# A nanobody against an FeS cluster biogenesis protein

The target is an FeS cluster biogenesis domain-containing protein from Fundicoccus ignavus.

Target sequence: MMELTFTEAAVSALSERHAVNQLSLFYDAGTEVCACANSGVFRLIANDNNDPYDTIIDTNLGQVKAQGWAMIYLDAHNVIDYSSDRHSFVLKSERGFLNLNLSLKVLPNETVASK

Starting nanobody, numbered sequentially along its chain: QVQLVETGGGLVQAGGSLRLSCAASGNLSSAYVRGWFRQAPGKQRELVAAIAPLGQTYYADSVKGRFTISRDNTKGSVYLQMNSLKPEDTAVYYCAAGTSMTSEEAYKYWGRGTQVTVSS

Structure prediction before any mutation:
Amino acid sequence: MMELTFTEAAVSALSERHAVNQLSLFYDAGTEVCACANSGVFRLIANDNNDPYDTIIDTNLGQVKAQGWAMIYLDAHNVIDYSSDRHSFVLKSERGFLNLNLSLKVLPNETVASK
Amino acid sequence: QVQLVETGGGLVQAGGSLRLSCAASGNLSSAYVRGWFRQAPGKQRELVAAIAPLGQTYYADSVKGRFTISRDNTKGSVYLQMNSLKPEDTAVYYCAAGTSMTSEEAYKYWGRGTQVTVSS
């Protein structure tokens, strides 16, 4: 049973960036040319209407879409925080930092873009 | 120390409306989900509605279109507008705050509850 929670700092940073809807936790595997299982990185995507996702994570921000096969790269208790010192989101767990520079991509919001 | 207090319960005739309020005292994290649960006599407690810090909502199928959850982040208050009430909505209603939308086990803080009774 895997948990994902956003801290107050992460919630504030998402709000400031208008990244409030349709969040996805996307694992970007890149091109794997070896047996190295951990060559990819997680990213946050907001306003994500694309459909590579088959899994839903229930969080304090609501449902976050995810790739089921990539959940093996998370731990039991995962937290997304925001570091003002790093100017970036961070992904961490009970075992430490999983991604010290968790990027956020905010896709065009069709409702906002129509205006 | 965080306390959640429900108000606005009472007796109402079928088809009527009630508005429940939930006030929070103490330092409740703004990152918590706020939710309303209900428990009718002899039934398991069920999630009725929830609202995330940035506005995503959840509603049980039995209340969709009739109930509306809202929050005032400035006051730390949460509201449940209940319209078109039915006798089967009769229950004790609890407000709660937690770390995920739909898992009851993730709700860490609970109010004492307020009785809503809908007469036919």

All structures and changes in binding described here are computed predictions, and none has been measured.

## CDR1 and CDR2 at target Glu8, Asn60 and Leu61

The first design combines A31Y and A52N. The binder's Ala31 rests against target Glu8 and hydrogen-bonds through its backbone to target Asn60, while its Ala52 lies against target Leu61. The modelled interface deteriorates sharply, and the nanobody can no longer be placed reliably. Either larger side chain may crowd a space suited to a methyl group. The starting sequence remains the working design.

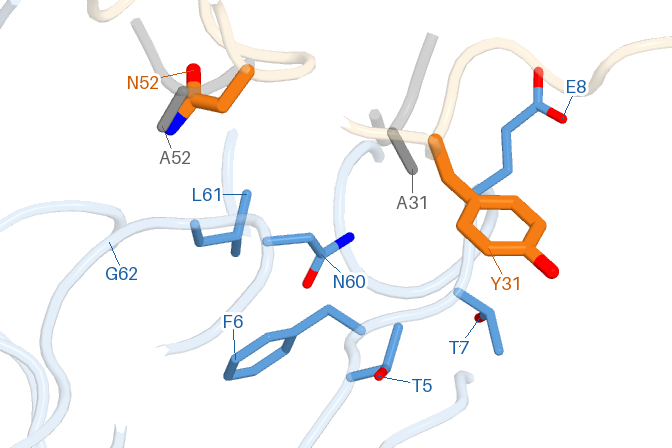
A31Y and A52N, with old side chains in gray, new ones in orange and target residues, including Glu8, Asn60 and Leu61, in blue. These views use one predicted model apiece and draw its polar contacts as dashes; the discussion ignores those that don't recur across predictions.

The next design pairs S29L with P53R. Binder Ser29 touches and hydrogen-bonds to target Glu8, and binder Pro53 sits against target Leu61. This design is predicted to bind far more weakly, with no dependable bound structure. Leucine cannot reproduce the hydroxyl's hydrogen bond, and arginine brings a charge to a nonpolar contact; either could be responsible.

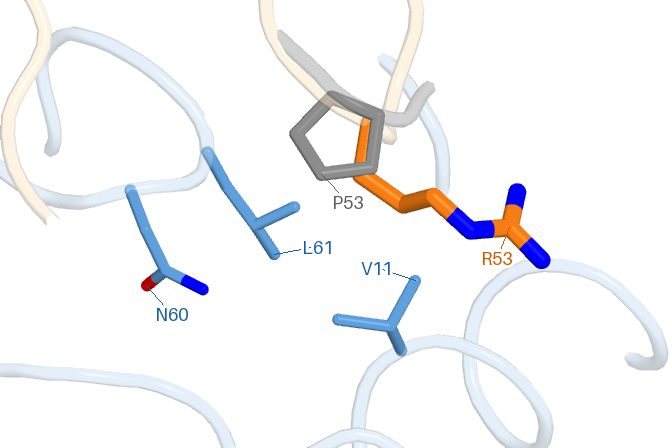
P53R, with the variant laid onto the earlier pose beside target Val11, Asn60 and Leu61.

A31N alone changes the binder alanine that meets target Glu8 and Asn60. The edit is computed to be strongly unfavorable, and the binding geometry becomes uncertain. Since asparagine is only moderately larger than alanine, there seems to be little spare room here.

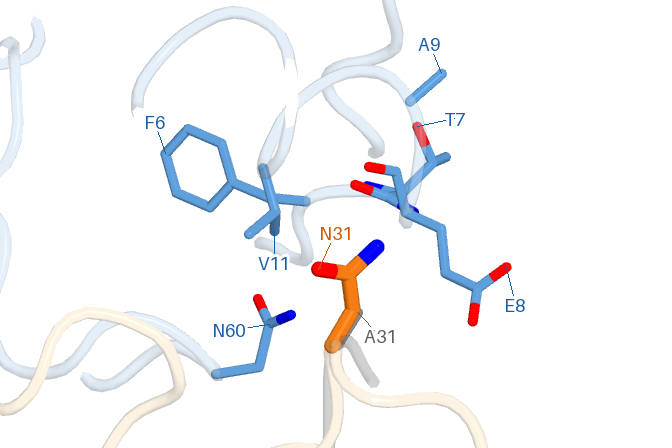
A31N, superimposed on the earlier pose near target Glu8, Val11 and Asn60.

Y58N replaces a CDR2 tyrosine that has no persistent contact with the target. Predicted binding weakens greatly, and no reliable complex emerges. The contacts do not explain this, although the ring might support the nanobody's own structure.

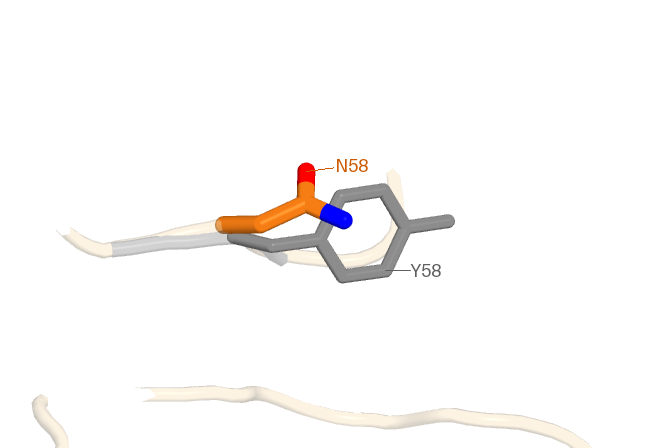
Y58N, with no target residue near enough to be drawn.

## The hydrophobic patch and its neighboring loops

L54F and S100T come together. In CDR2, Leu54 lies against target Val11, Ser15, Val20 and Leu61; in CDR3, Ser100 hydrogen-bonds to target Asp58 and touches both it and Thr59. The modelled interface improves, and both edits enter the working design.

Phe54 keeps the target's Val11, Val20 and Leu61 as partners and exchanges Ser15 for Leu14. Thr100 retains only a touch on target Asp58, and the backbone hydrogen bond between binder Met101 and target Thr59 disappears. A better fit of the ring to this hydrophobic patch plausibly outweighs the lost hydrogen bonds, though neither edit is tested alone.

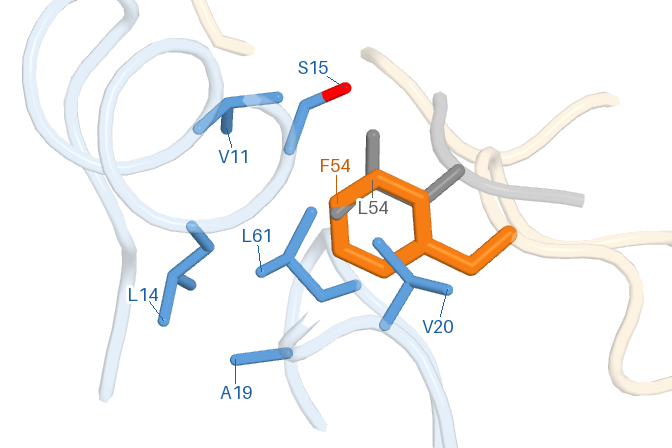
L54F among target Val11, Leu14, Ser15, Val20 and Leu61.

S30K and Y32L alter CDR1. In the working design, the backbone of binder Ser30 hydrogen-bonds to target Asn60, while binder Tyr32 bonds to the backbone of target Glu8 and leans on target Val11. The pair is computed to be highly unfavorable, leaving the nanobody's placement unresolved. Leucine lacks tyrosine's ring and hydroxyl, and lysine may be too long for position 30, despite the acidic target residue nearby.

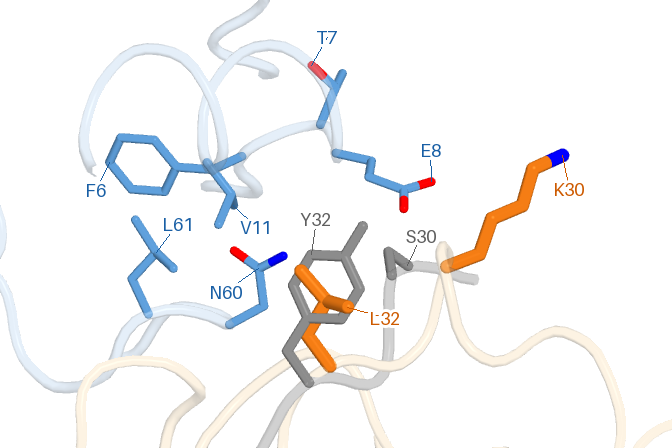
Y32L and S30K near target Glu8, Val11 and Asn60.

A31S adds a hydroxyl to binder Ala31, which now has no lasting contact with the target. The design is predicted to bind more weakly, so alanine stays. Ser31 nevertheless touches target Glu8 and Val11 and bonds through its backbone to target Asn60. Binder Thr99 and Thr100 gain contact with target Thr5 and Thr59, respectively, while binder Gln56 no longer rests against target Gln63. These shifts do not clearly explain the result: added contacts need not be favorable ones.

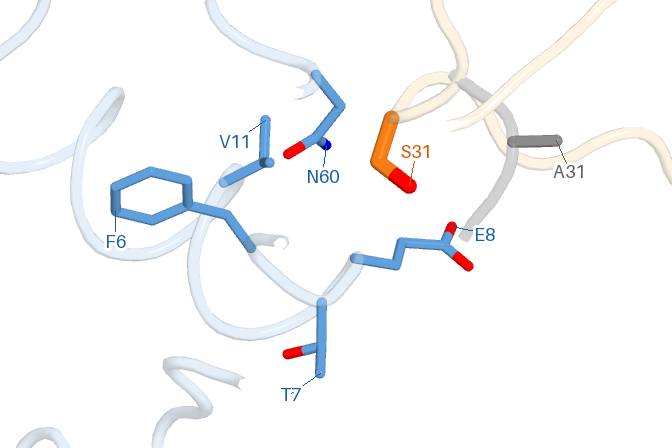
A31S near target Glu8, Val11 and Asn60, with the old binder laid onto the new pose.

Another design combines F54V, T100H and S103H. Binder Phe54 covers the hydrophobic patch, Thr100 touches target Asp58, and binder Ser103 just grazes the same aspartate. The modelled interface deteriorates severely, with no trustworthy arrangement of the partners. Valine probably leaves part of the patch uncovered, but the histidines may also disturb CDR3.

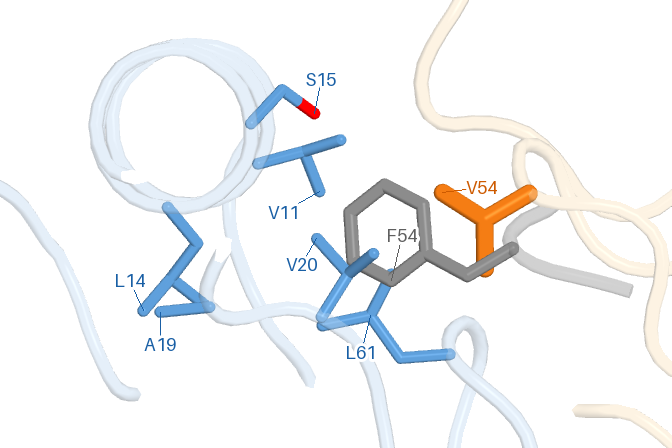
F54V beside target Val11, Leu14, Val20 and Leu61.

S30G, P53L and Q56E all face one stretch of the target. Binder Ser30 bonds through its backbone to target Asn60, and binder Pro53 meets target Leu61; binder Gln56 lies along target Gly62 and Gln63, hydrogen-bonding to the latter's backbone. Much weaker binding is predicted, and the new contacts cannot be assigned. Glutamate lacks glutamine's side-chain hydrogen-bond donor, glycine may loosen CDR1, and leucine may fit poorly, but these effects cannot be separated.

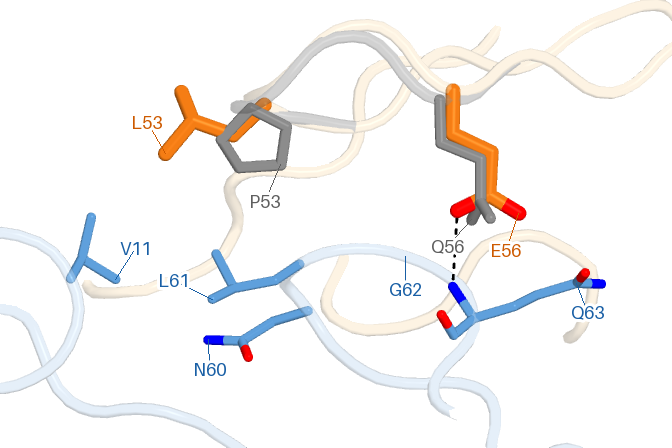
Q56E and P53L alongside target Val11 and Asn60 through Gln63.

Y32H, F54L and T100R change one residue in each CDR. The binder's Tyr32 meets target Glu8 and Val11, its Phe54 the hydrophobic patch, and its Thr100 target Asp58. The combination is computed to be very unfavorable and yields no convincing complex. Leucine at 54 is compatible with the starting interface, so His32 or Arg100 probably contributes. Placing an arginine near an aspartate is not enough to rescue this design.

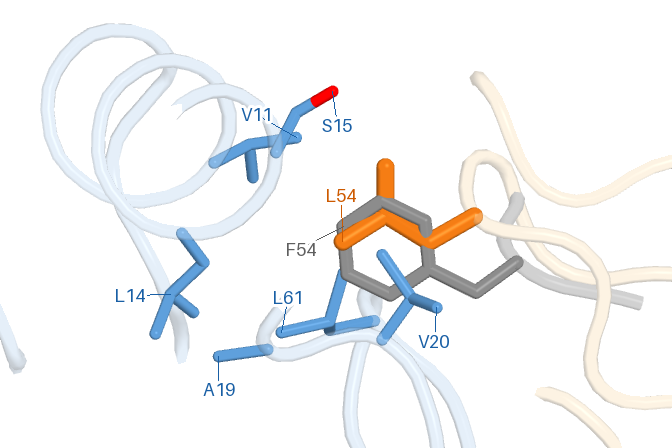
F54L with target Val11, Leu14, Val20 and Leu61.

F54Y adds only a hydroxyl to the binder ring that contacts target Val11, Leu14, Val20 and Leu61. The design is predicted to bind far more weakly, and its orientation on the target is uncertain. The hydroxyl probably either collides with the patch or must shed water without finding a hydrogen-bond partner.

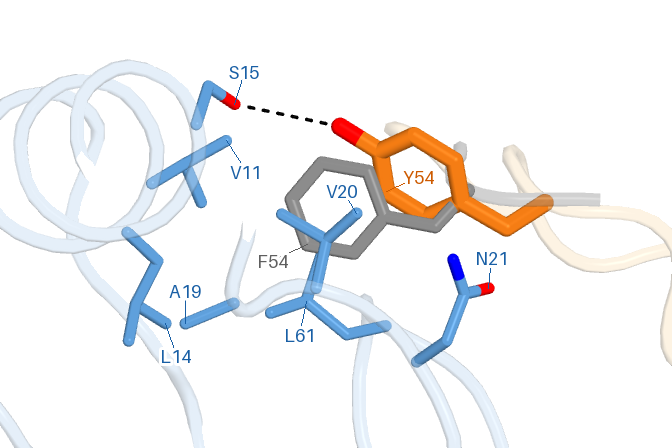
F54Y near target Val11, Leu14, Val20, Asn21 and Leu61.

F54N and T100V replace the same ring and the binder threonine beside target Asp58. A large deterioration of the modelled interface follows, with no well-defined binding mode. Small, polar asparagine is a likely mismatch for valines and leucines, though removing the threonine hydroxyl could also matter. The working design keeps Phe54 and Thr100.

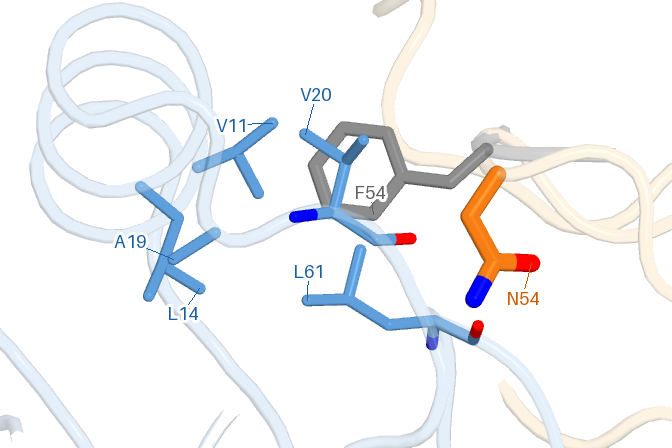
F54N, overlaid on the earlier pose with target Val11, Leu14, Val20 and Leu61.

## Around target Asn60 and the edges of the interface

A31S returns, now with P53V and T99R. Binder Ala31 makes no consistent contact, binder Pro53 touches target Leu61, and binder Thr99 shares a backbone-to-backbone hydrogen bond with target Asn60. This design is predicted to bind more tightly, and all three edits are carried forward.

Ser31 meets target Glu8 and bonds through its backbone to target Asn60. Val53 nestles against target Val11, Asn60 and Leu61 and forms a backbone-to-backbone hydrogen bond with Asn60, plausibly because valine has the amide hydrogen that proline lacks. Arg99 preserves its backbone bond and adds a salt bridge to target Glu3. Binder Thr100 also regains target Thr59, while binder Gln56 loses its packing against target Gln63. Since A31S alone is computed to be unfavorable, the gain probably comes from Val53, Arg99 or the edits acting together.

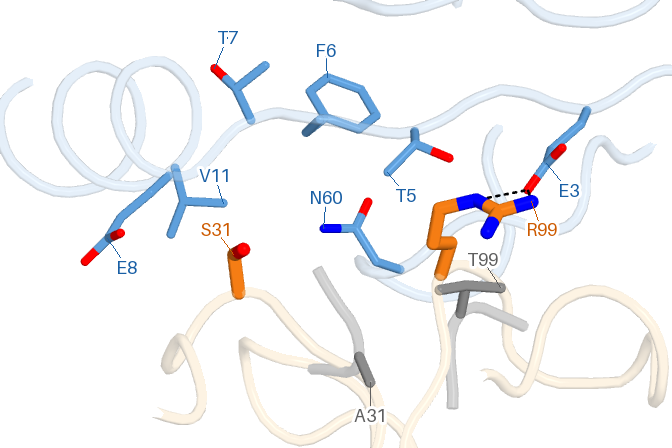
T99R and A31S with target Glu3, Thr5, Glu8 and Asn60.

K108D reverses the charge of a CDR3 lysine that has no stable partner on the target. The edit is computed to be favorable and joins the working design. Asp108 has no such partner either, but binder Ser30 gains a hydrogen bond to target Glu8. An indirect effect on loop shape or charge balance is possible; the contacts do not establish the cause.

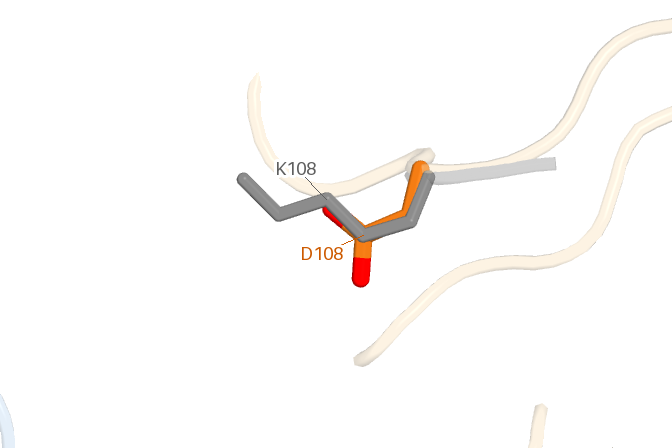
K108D, with no target residue within drawing range.

S31M lengthens the binder residue that touches target Glu8 and bonds through its backbone to target Asn60. The modelled interface deteriorates greatly, and serine is retained. Met31 holds no lasting contact with the target. As with asparagine and possibly tyrosine, the side chain seems too large to let this part of CDR1 approach closely.

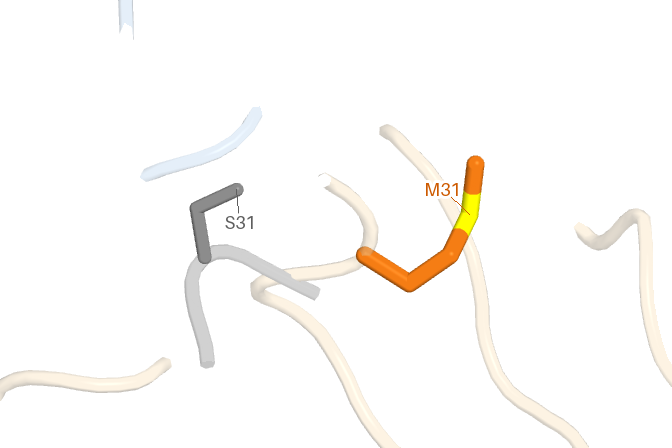
S31M, with the old binder laid onto the new pose and no target residue close enough to show.

T102N changes a CDR3 threonine that rests against target Asp58 and hydrogen-bonds to it through both backbone and side chain. Predicted binding is essentially unchanged, and the working design keeps threonine. Asn102 preserves the packing and the backbone bond but lacks the side-chain bond, which suggests that this bond adds little.

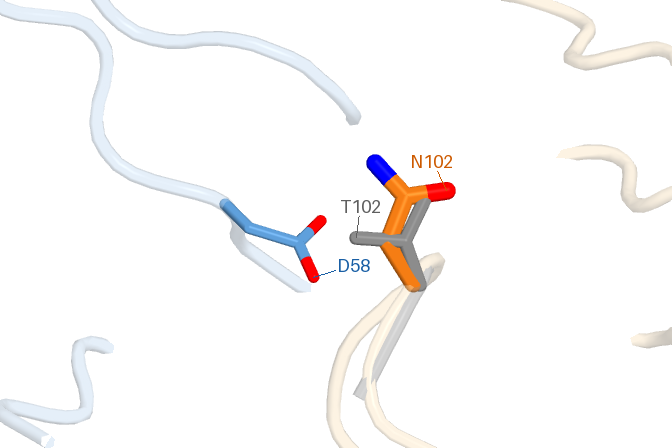
T102N beside target Asp58.

S29G removes the side chain of binder Ser29, which now only brushes target Glu8. The edit is computed to be about neutral and is not carried forward. Gly29 makes similarly faint contact, so the serine side chain probably contributes little in this design.

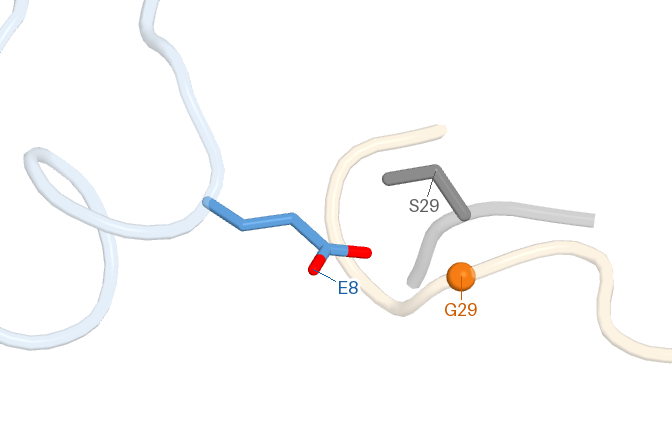
S29G beside target Glu8.

## The interface as a whole

The best design carries A31S, P53V, L54F, T99R, S100T and K108D. It is predicted to bind far more tightly than the starting nanobody, and its interface is modelled with confidence.

Final sequence: QVQLVETGGGLVQAGGSLRLSCAASGNLSSSYVRGWFRQAPGKQRELVAAIAVFGQTYYADSVKGRFTISRDNTKGSVYLQMNSLKPEDTAVYYCAAGRTMTSEEAYDYWGRGTQVTVSS

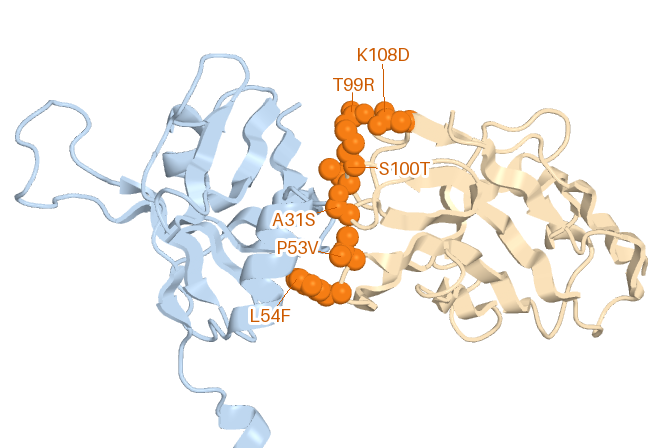
The final complex, with the target in pale blue, the binder in pale orange and side chains that differ from the start as orange spheres.

The predictions favor a large, nonpolar side chain at binder position 54, against target Val11, Leu14, Val20 and Leu61. Phenylalanine features in the best designs, tyrosine is strongly disfavored, and valine and asparagine fare poorly in the combinations tried. Beside it, binder Ala52 and Val53 extend the nonpolar contact with target Leu61.

They also favor backbone hydrogen bonds, from binder positions 31, 53 and 99 to target Asn60 and from binder positions 101 and 102 to target Asp58. Polar side chains complete the best model: binder Arg99 pairs with target Glu3, binder Ser30 with target Glu8, and binder Gln56 with the backbone of target Gln63.

Within the binder, the predictions favor keeping position 31 as small as alanine or serine, and they tolerate glycine at 29 and asparagine at 102. They argue against bulk at 31, polarity at 54, and assuming that residues without target contacts are free to change: tyrosine is strongly preferred to asparagine at binder position 58, and aspartate is preferred to lysine at 108.